Designing a minibinder against phosphoglycerate mutase

The site on this Chloroflexota phosphoglycerate mutase mixes hydrophobic side chains with charged groups across loops, strands and helix. A binder has to cover the greasy parts without leaving polar groups buried and unpaired. All structures and binding effects described here were predicted by computation, and none was measured.

Target sequence: MLARVERRVTRLLLTRHGQTVANVEGRFCGHSETELTPLGREQARALGRRLAGTRIDACYTSDLGRAIATARLALGERGIAPVPRAELRERHYGAWELEREEDVRRRDPQRFAQMEAEDPAWQPPGGETTTMVRVRTFAALREIAAAHPGGTVLVVGHGTMLNCLVSMVLGMPETHVFRFDVRHCALFEVEERNGRLAVVRMNDAAHLDGLG

Starting binder, 70 residues: MKETLKELAKELGVTEEEFLKAVRENMSEEQFENAVKLSEEKTIRKFLKVLVAGYYGIDYSKLKDSKFYN

Here is the predicted structure of the unmutated complex.
Amino acid sequence: MLARVERRVTRLLLTRHGQTVANVEGRFCGHSETELTPLGREQARALGRRLAGTRIDACYTSDLGRAIATARLALGERGIAPVPRAELRERHYGAWELEREEDVRRRDPQRFAQMEAEDPAWQPPGGETTTMVRVRTFAALREIAAAHPGGTVLVVGHGTMLNCLVSMVLGMPETHVFRFDVRHCALFEVEERNGRLAVVRMNDAAHLDGLG
Amino acid sequence: MKETLKELAKELGVTEEEFLKAVRENMSEEQFENAVKLSEEKTIRKFLKVLVAGYYGIDYSKLKDSKFYN
């Protein structure tokens, strides 16, 4: 029997950071820093409780403070140090960073309309296209999976980043990214086997019931 | 798409109403319409199945033809 079958399955547990001040204020944040709200911290702790019975061998985060803070709260006393990675950052929103959605809509209605229409060519001035986010986050996910064969890894990232990642794993064409509301601290799961990835769970928010 | 939604709801063991509720909670009407317009049927079926299963905590990996390693 010419077995190319590797029995090891790597589990990638992915999530979005908890709610931040920028989210509440309706601001694009991207690569800029913003802090978790009290609700954002509660969401991260709820994720931690959801994962209490789950083996976790390593944790990677975006290097942005909100992702690191979420990971620390979710991991609690496990003794696992998050490893920050710039490749897991949110979309860089360029000139739109920290501006209110309402203000940007008024100032640059054409690009705002492209964003709302989910135009794959959409790019904020000086920021990243959807393709750029897809390429870097998918490459990082593959690297993480390869570093932990047979392991279970927690990855804390961002909403657009997860939308793009899911699109890549599902094999969606580059011309389309399924835009859906990624809930703060919702659970996603991707399995890796023999260098190939499968989405097993997405946007699972059962542990967030009862939180505002 | 209506027949597709009926098939997917049955596959997941939920009602059509429950299926649509999960979709509306995760996507605006415009987002859903764009996804349907811009996607091949097998891609949108897989996306919706995984999305709705996640909403209700259904283990997607146990559904027939649910895993797709890419």
């Amino acid at each position: 029997m010419l077995a190319r079958v590797e029995r090891r399955v790597t589990r990638l547990l992915l999530t979005r950071h908890g709610q931040t001040v920028a989210n509440v204020e309706g601001r694009f944040c991207g690569h800029s820093e913003t802090e978790l709200t009290p609700l954002g911290r509660e969401q991260a702790r709820a994720l931690g409780r959801r994962l209490a019975g789950t083996r976790i061998d390593a944790c990677y985060t975006s290097d942005l403070g909100r992702a690191i803070a979420t990971a620390r709260l979710a991991l609690g006393e496990r003794g696992i140090a998050p490893v920050p990675r710039a490749e897991l950052r949110e979309r860089h929103y360029g000139a739109w960073e920290l501006e209110r959605e309402e203000d940007v809509r008024r100032r640059d209605p054409q690009r705002f309309a492209q964003m709302e229409a989910e135009d794959p060519a959409w790019q904020p001035p000086g920021g990243e296209t959807t393709t750029m986010v897809r390429v870097r986050t998918f490459a990082a996910l593959r690297e993480i999976a390869a570093a932990h064969p047979g392991g279970t890894v927690l990855v804390v990232g961002h909403g657009t980043m997860l939308n793009c990642l899911v699109s890549m794993v599902l094999g969606m064409p580059e011309t389309h990214v399924f835009r859906f509301d990624v809930r703060h601290c919702a659970l996603f799961e991707v399995e890796e086997r023999n260098g190939r990835l499968a989405v097993v769970r997405m946007n699972d928010a059962a542990h967030l019931d009862g939180l505002g | 798409m209506k027949e597709t939604l009926k098939e997917l709801a049955k596959e997941l063991g939920v009602t059509e109403e429950e299926f649509l509720k999960a979709v509306r909670e995760n996507m605006s009407e415009e987002q859903f319409e764009n996804a349907v317009k811009l996607s091949e049927e097998k891609t949108i079926r897989k996306f919706l199945k995984v999305l709705v299963a996640g909403y209700y905590g259904i283990d997607y990996s146990k559904l027939k033809d649910s895993k797709f390693y890419n």

In the starting model, binder helices 3 and 4 lay against target L170, F178, F180 and M202, while the binder's tail reached the strands bearing E191 and L197. Each trial was made from the best design so far and compared with it.

Trial 1. M27W with Q31W had a negative predicted effect. Binder M27, in a loop, had rested against target F180, and Q31, in helix 3, against target R179. The variant could not be placed reliably. Two neighboring tryptophans may have been too bulky, but their effects were not separated.

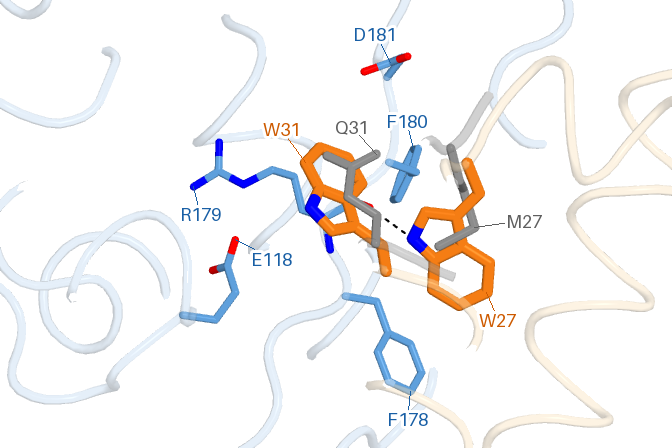
M27W and Q31W near target F178, R179, F180 and D181, with old side chains gray, new ones orange and target residues blue. Only one of the repeated predictions is pictured each time, with dashes for its possible hydrogen bonds; a bond that most other predictions lack is treated as absent in the text.

Trial 2. For G57A the predicted effect was positive, and the change was kept. This binder loop glycine had only grazed target D204, and alanine grazed A206 as well. So light a contact explains little; alanine may also have stiffened the loop.

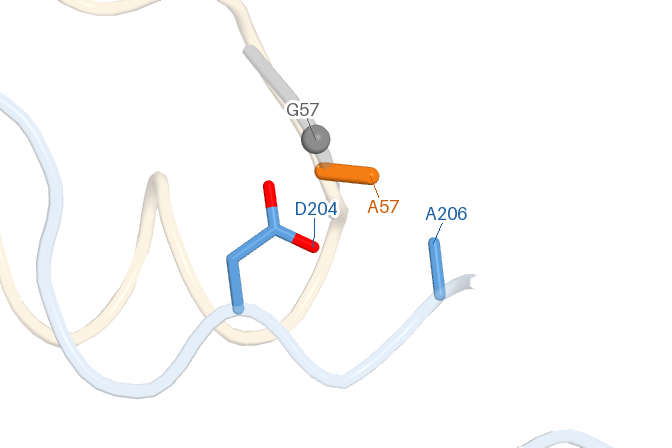
G57A beside target D204 and A206.

Trial 3. F47L and Y60W together gave a strongly negative prediction. Binder F47, in helix 4, had sat among target L170, F178, F180 and M202, and loop residue Y60 against target V200. No dependable binding arrangement emerged. Leucine may have underfilled the hydrophobic patch, though the larger tryptophan could also have interfered.

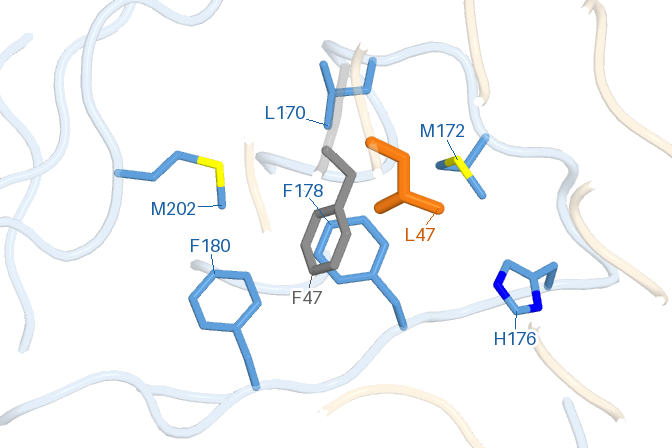
F47L among target L170, F178, F180 and M202.

Trial 4. L38Y was predicted to have a large negative effect. The leucine in binder helix 3 had leaned on target H176, whereas the tyrosine variant found no credible placement. A long, rigid ring probably fitted that space poorly.

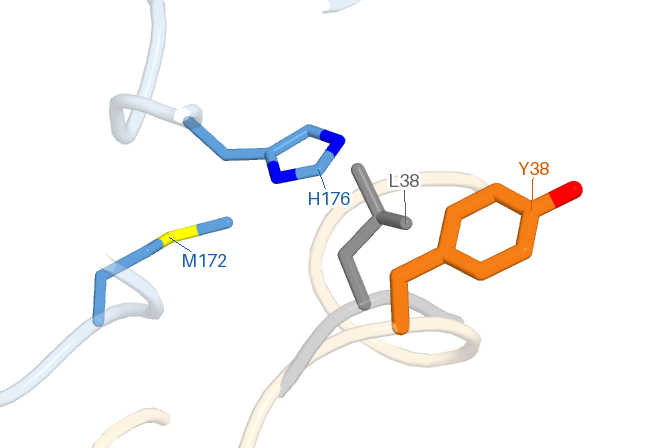
L38Y near target M172 and H176, with the variant overlaid on the earlier pose.

Trial 5. With E25I and L38M, the predicted effect was negative. Position 25, in binder helix 2, had no consistent target contact in either form, and methionine retained leucine's contact with target H176. The contacts did not account for the decline.

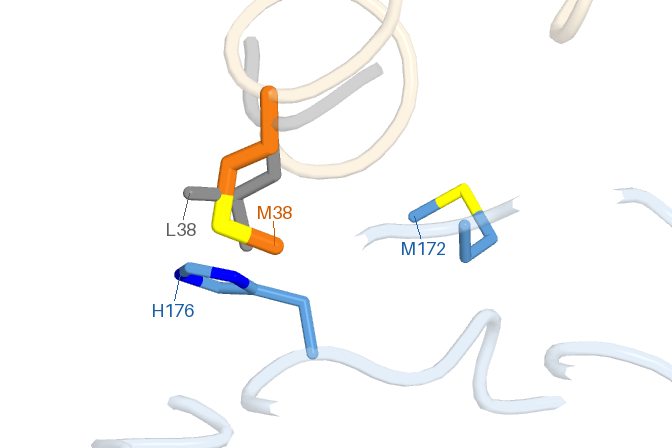
L38M beside target M172 and H176.

Trial 6. Combining L38Q with N70D produced a strongly negative predicted effect. The binder sat differently, with Q38 leaving target H176 to hydrogen-bond with R201 and the V200 backbone. Terminal binder N70 had hydrogen-bonded to the backbones of target V169 and L197, but aspartate merely brushed D181. Losing either a hydrophobic side chain or an amide donor could have unsettled the original arrangement.

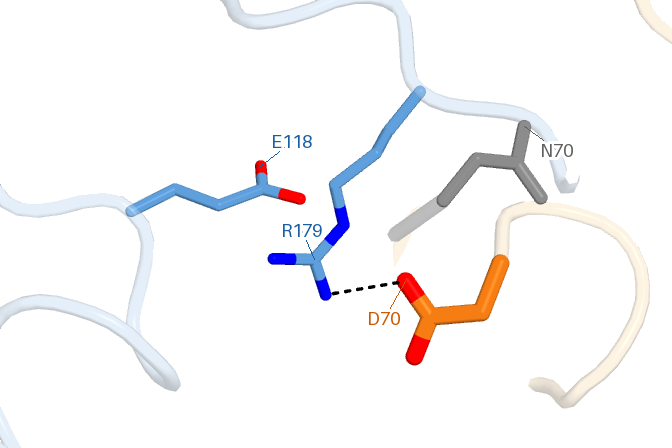
N70D with target E118 and R179, the old binder overlaid on the new pose.

Trial 7. The predicted effect of A35G was negative. Alanine in binder helix 3 had pressed against target F178, which glycine scarcely reached. The binder shifted, bringing its M27 to target F178 and its F68 to L170. These contacts apparently did not offset the lost methyl group or glycine's weaker helix preference.

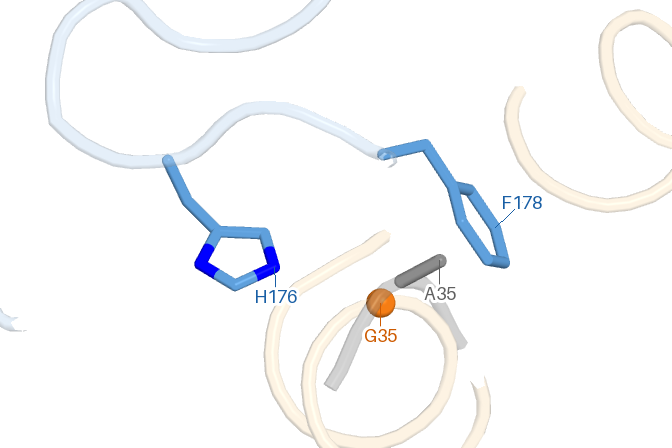
A35G near target H176 and F178.

Trial 8. Y55R plus K67Q came out negative in the prediction. Position 55, in binder helix 4, had no lasting target contact before or after. In the tail, glutamine gave up K67's salt bridge to target E191 and its contact with V200, while binder L51 lost target F180. Removing the charge pair was a plausible cause, though it was not isolated.

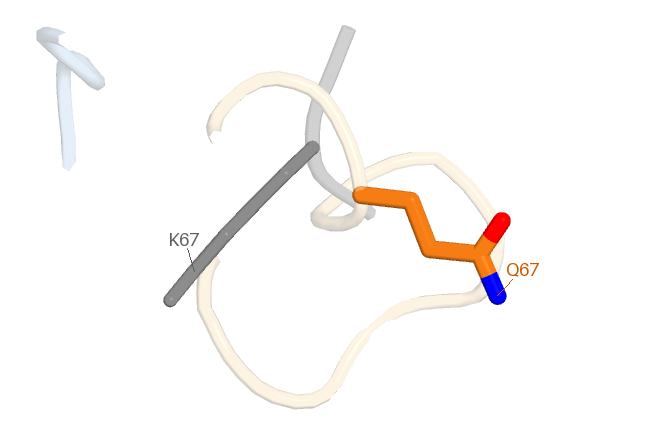
K67Q, with the old binder overlaid on the new pose and no target residue near enough to draw.

Trial 9. I44L with F47M had a large negative predicted effect. Both original residues in binder helix 4 had touched target F178, with F47 also reaching L170, F180 and M202. The variant's placement was uncertain. As in trial 3, the aromatic ring was gone, suggesting that hydrophobicity alone was insufficient, although each trial included a second change.

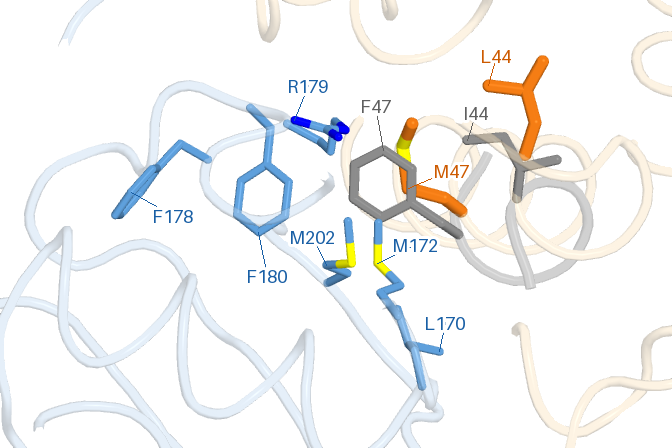
I44L and F47M near target L170, F178, F180 and M202.

Trial 10. N26S and V50L gave a positive predicted effect, and both were carried forward. In binder helix 2, serine kept the backbone hydrogen bond to target D181 but lost asparagine's bond to N203. In helix 4, valine had touched target R201 and M202; leucine reached L170, V199, V200 and M202. Fuller hydrophobic coverage may have helped, but the gain belonged to the pair.

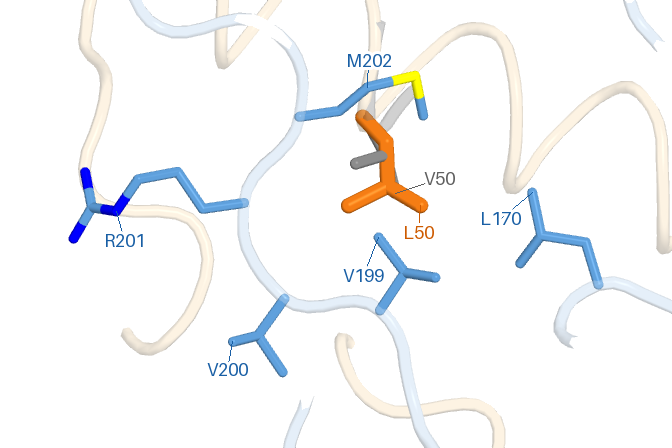
V50L among target L170, V199, V200, R201 and M202.

Trial 11. For L50I, the predicted effect was strongly negative. The binder's isoleucine retained target V199 and M202 but exchanged L170 and V200 for R201, resembling the earlier valine. Since leucine and isoleucine are isomers, shape was the likely issue: branching next to the backbone seemed to restrict the reach toward L170.

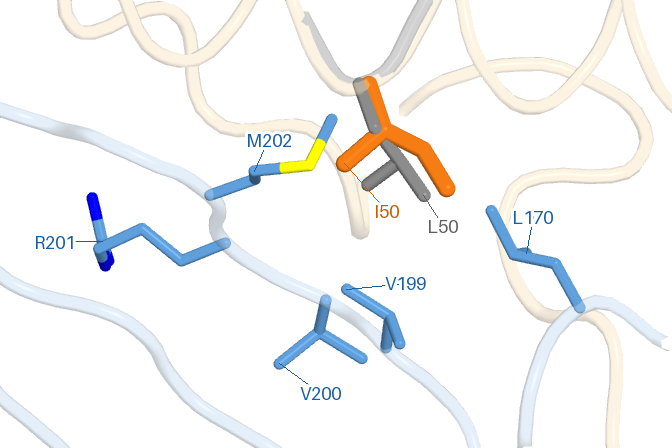
L50I among target L170, V199, V200, R201 and M202.

Trial 12. The prediction for M27T with A35W was strongly negative. Binder residue 27 traded its contact with target F180 for a hydrogen bond to the R179 backbone, while W35 still met target F178. Lost hydrophobic cover, or crowding where alanine had sufficed, could explain the result.

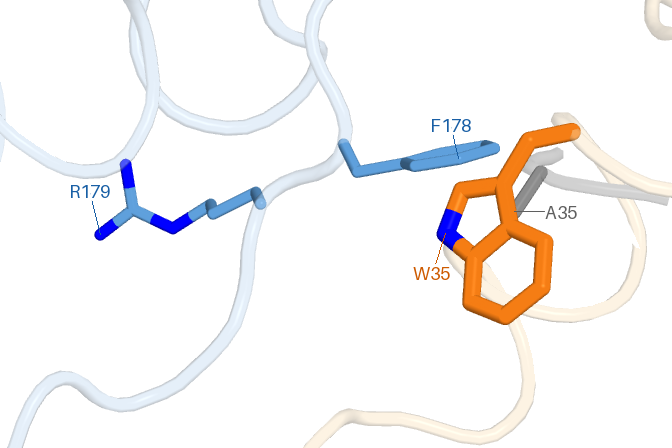
A35W beside target F178 and R179.

Trial 13. S26R together with G54Y had a large negative predicted effect. Binder S26 had bonded to target D181 through its backbone, and G54, in helix 4, had skimmed target M202 through A205. The model gave no trustworthy complex, perhaps because that close approach left no room for a ring.

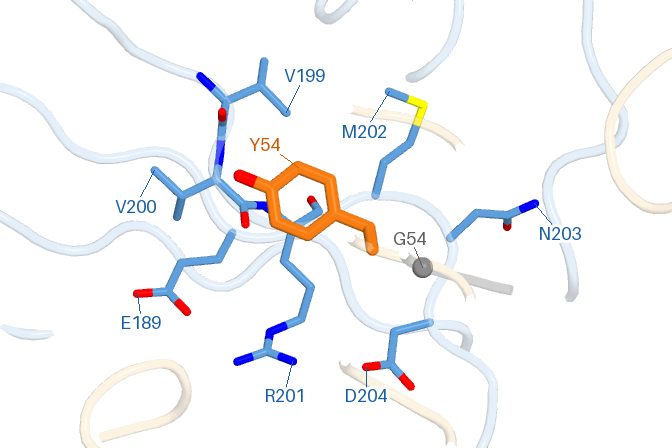
G54Y near target M202, N203 and D204, with the variant overlaid on the earlier pose.

Trial 14. Y60W and Y69K were strongly negative in predicted effect. Binder Y60 had touched target V200, while Y69 had hydrogen-bonded to target E191 and lain along R193, R196, L197 and A198. Neither replacement held a contact. The binder shifted, and its N70 lost the backbone bonds to target V169 and L197, suggesting that the tail's contacts depended on one another.

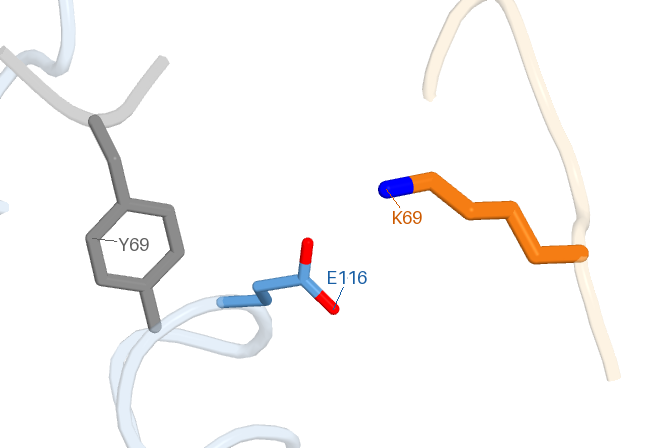
Y69K with target E116, the old binder overlaid on the new pose.

Trial 15. A large negative predicted effect followed L50R with Y60V. Both original binder residues had covered target V200, and L50 had also met L170, V199 and M202. No reliable placement remained. Burying a charge among those hydrophobic residues was probably costly, and valine offered less surface than tyrosine.

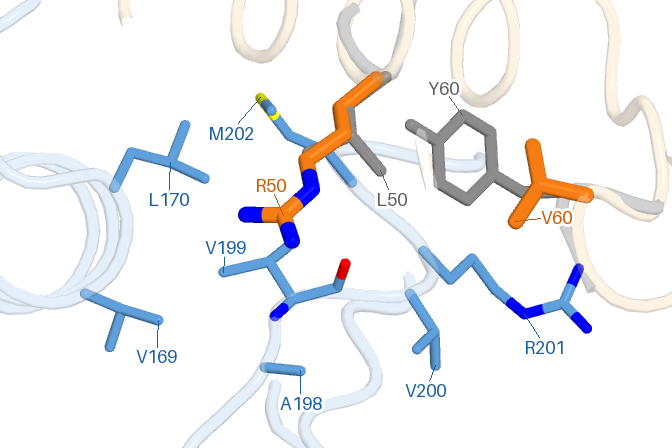
L50R and Y60V near target L170, V199, V200 and M202, with the variant overlaid on the earlier pose.

Trial 16. For S26D with G54K, the predicted effect was strongly negative. The variant could not be docked with confidence, leaving binder residue 26's backbone bond to target D181 in doubt. Aspartate may have repelled D181, or lysine may have crowded the M202 to A205 stretch that glycine had skimmed, as suspected for tyrosine.

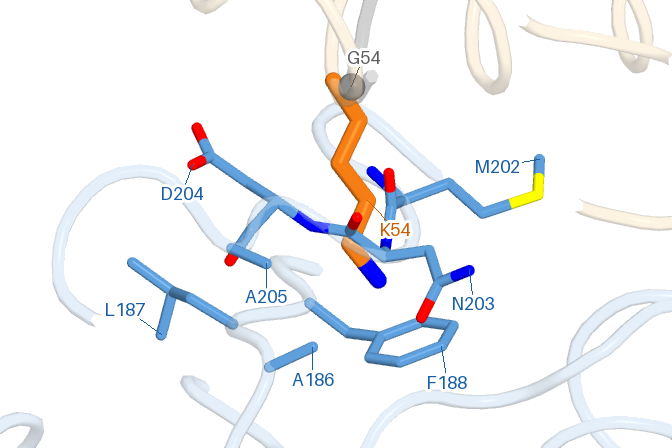
G54K near target M202 through A205, with the variant overlaid on the earlier pose.

Trial 17. Q31W with F68V had a positive predicted effect, and both were kept. Binder Q31 had touched target R179, whereas tryptophan spread across R179, F180 and D181. In the tail, F68 had met target L170, while valine only brushed L197 and A198. The broad indole plausibly helped, though neither change was tested alone. Q31W had also appeared in trial 1, so its value may depend on retaining M27 or on the other accumulated changes.

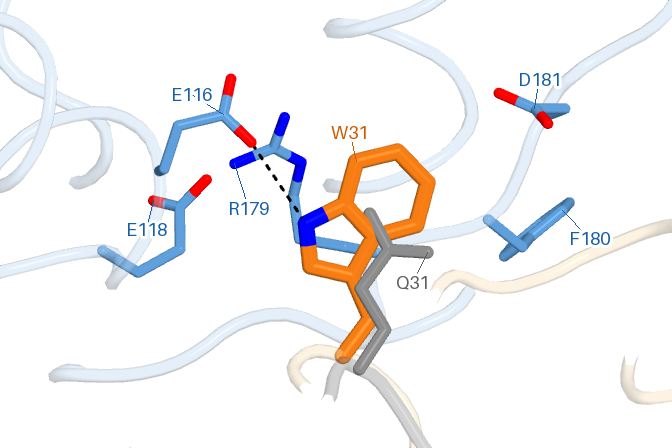
Q31W near target R179, F180 and D181.

The best design overall carried N26S, Q31W, V50L, G57A and F68V. It was predicted to be far better than the start, with a confidently modelled interface.

Final binder: MKETLKELAKELGVTEEEFLKAVRESMSEEWFENAVKLSEEKTIRKFLKLLVAGYYAIDYSKLKDSKVYN

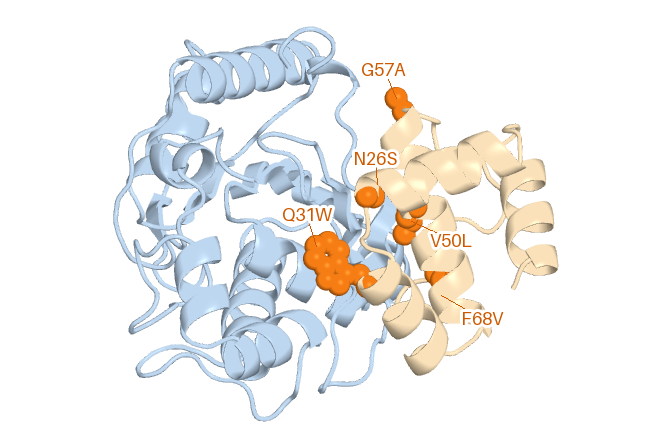
The final complex, with the target pale blue, the binder pale orange and side chains differing from the start as orange spheres.

For this target, the predictions favor closely fitted hydrophobic cover of L170, F178, F180 and M202. On the binder, that meant an aromatic ring at 47, leucine at 50, alanine at 35 and leucine at 38 against target H176, with M27 and W31 near target F180. Around this core, they favor a backbone hydrogen bond from binder 26 to target D181, Y60 against target V200, and alanine at 57. The preferred binder tail kept K67 and Y69 paired with target E191, and N70 bonded to the target backbone.

The clearest things to avoid, each tested alone, were isoleucine at binder position 50, tyrosine at 38 and glycine at 35. Less certainly, because the changes came in pairs, the predictions disfavor bulk at 54, charge at 26 or 50, loss of the ring at 47, and replacement of Y60 or the tail's polar partners.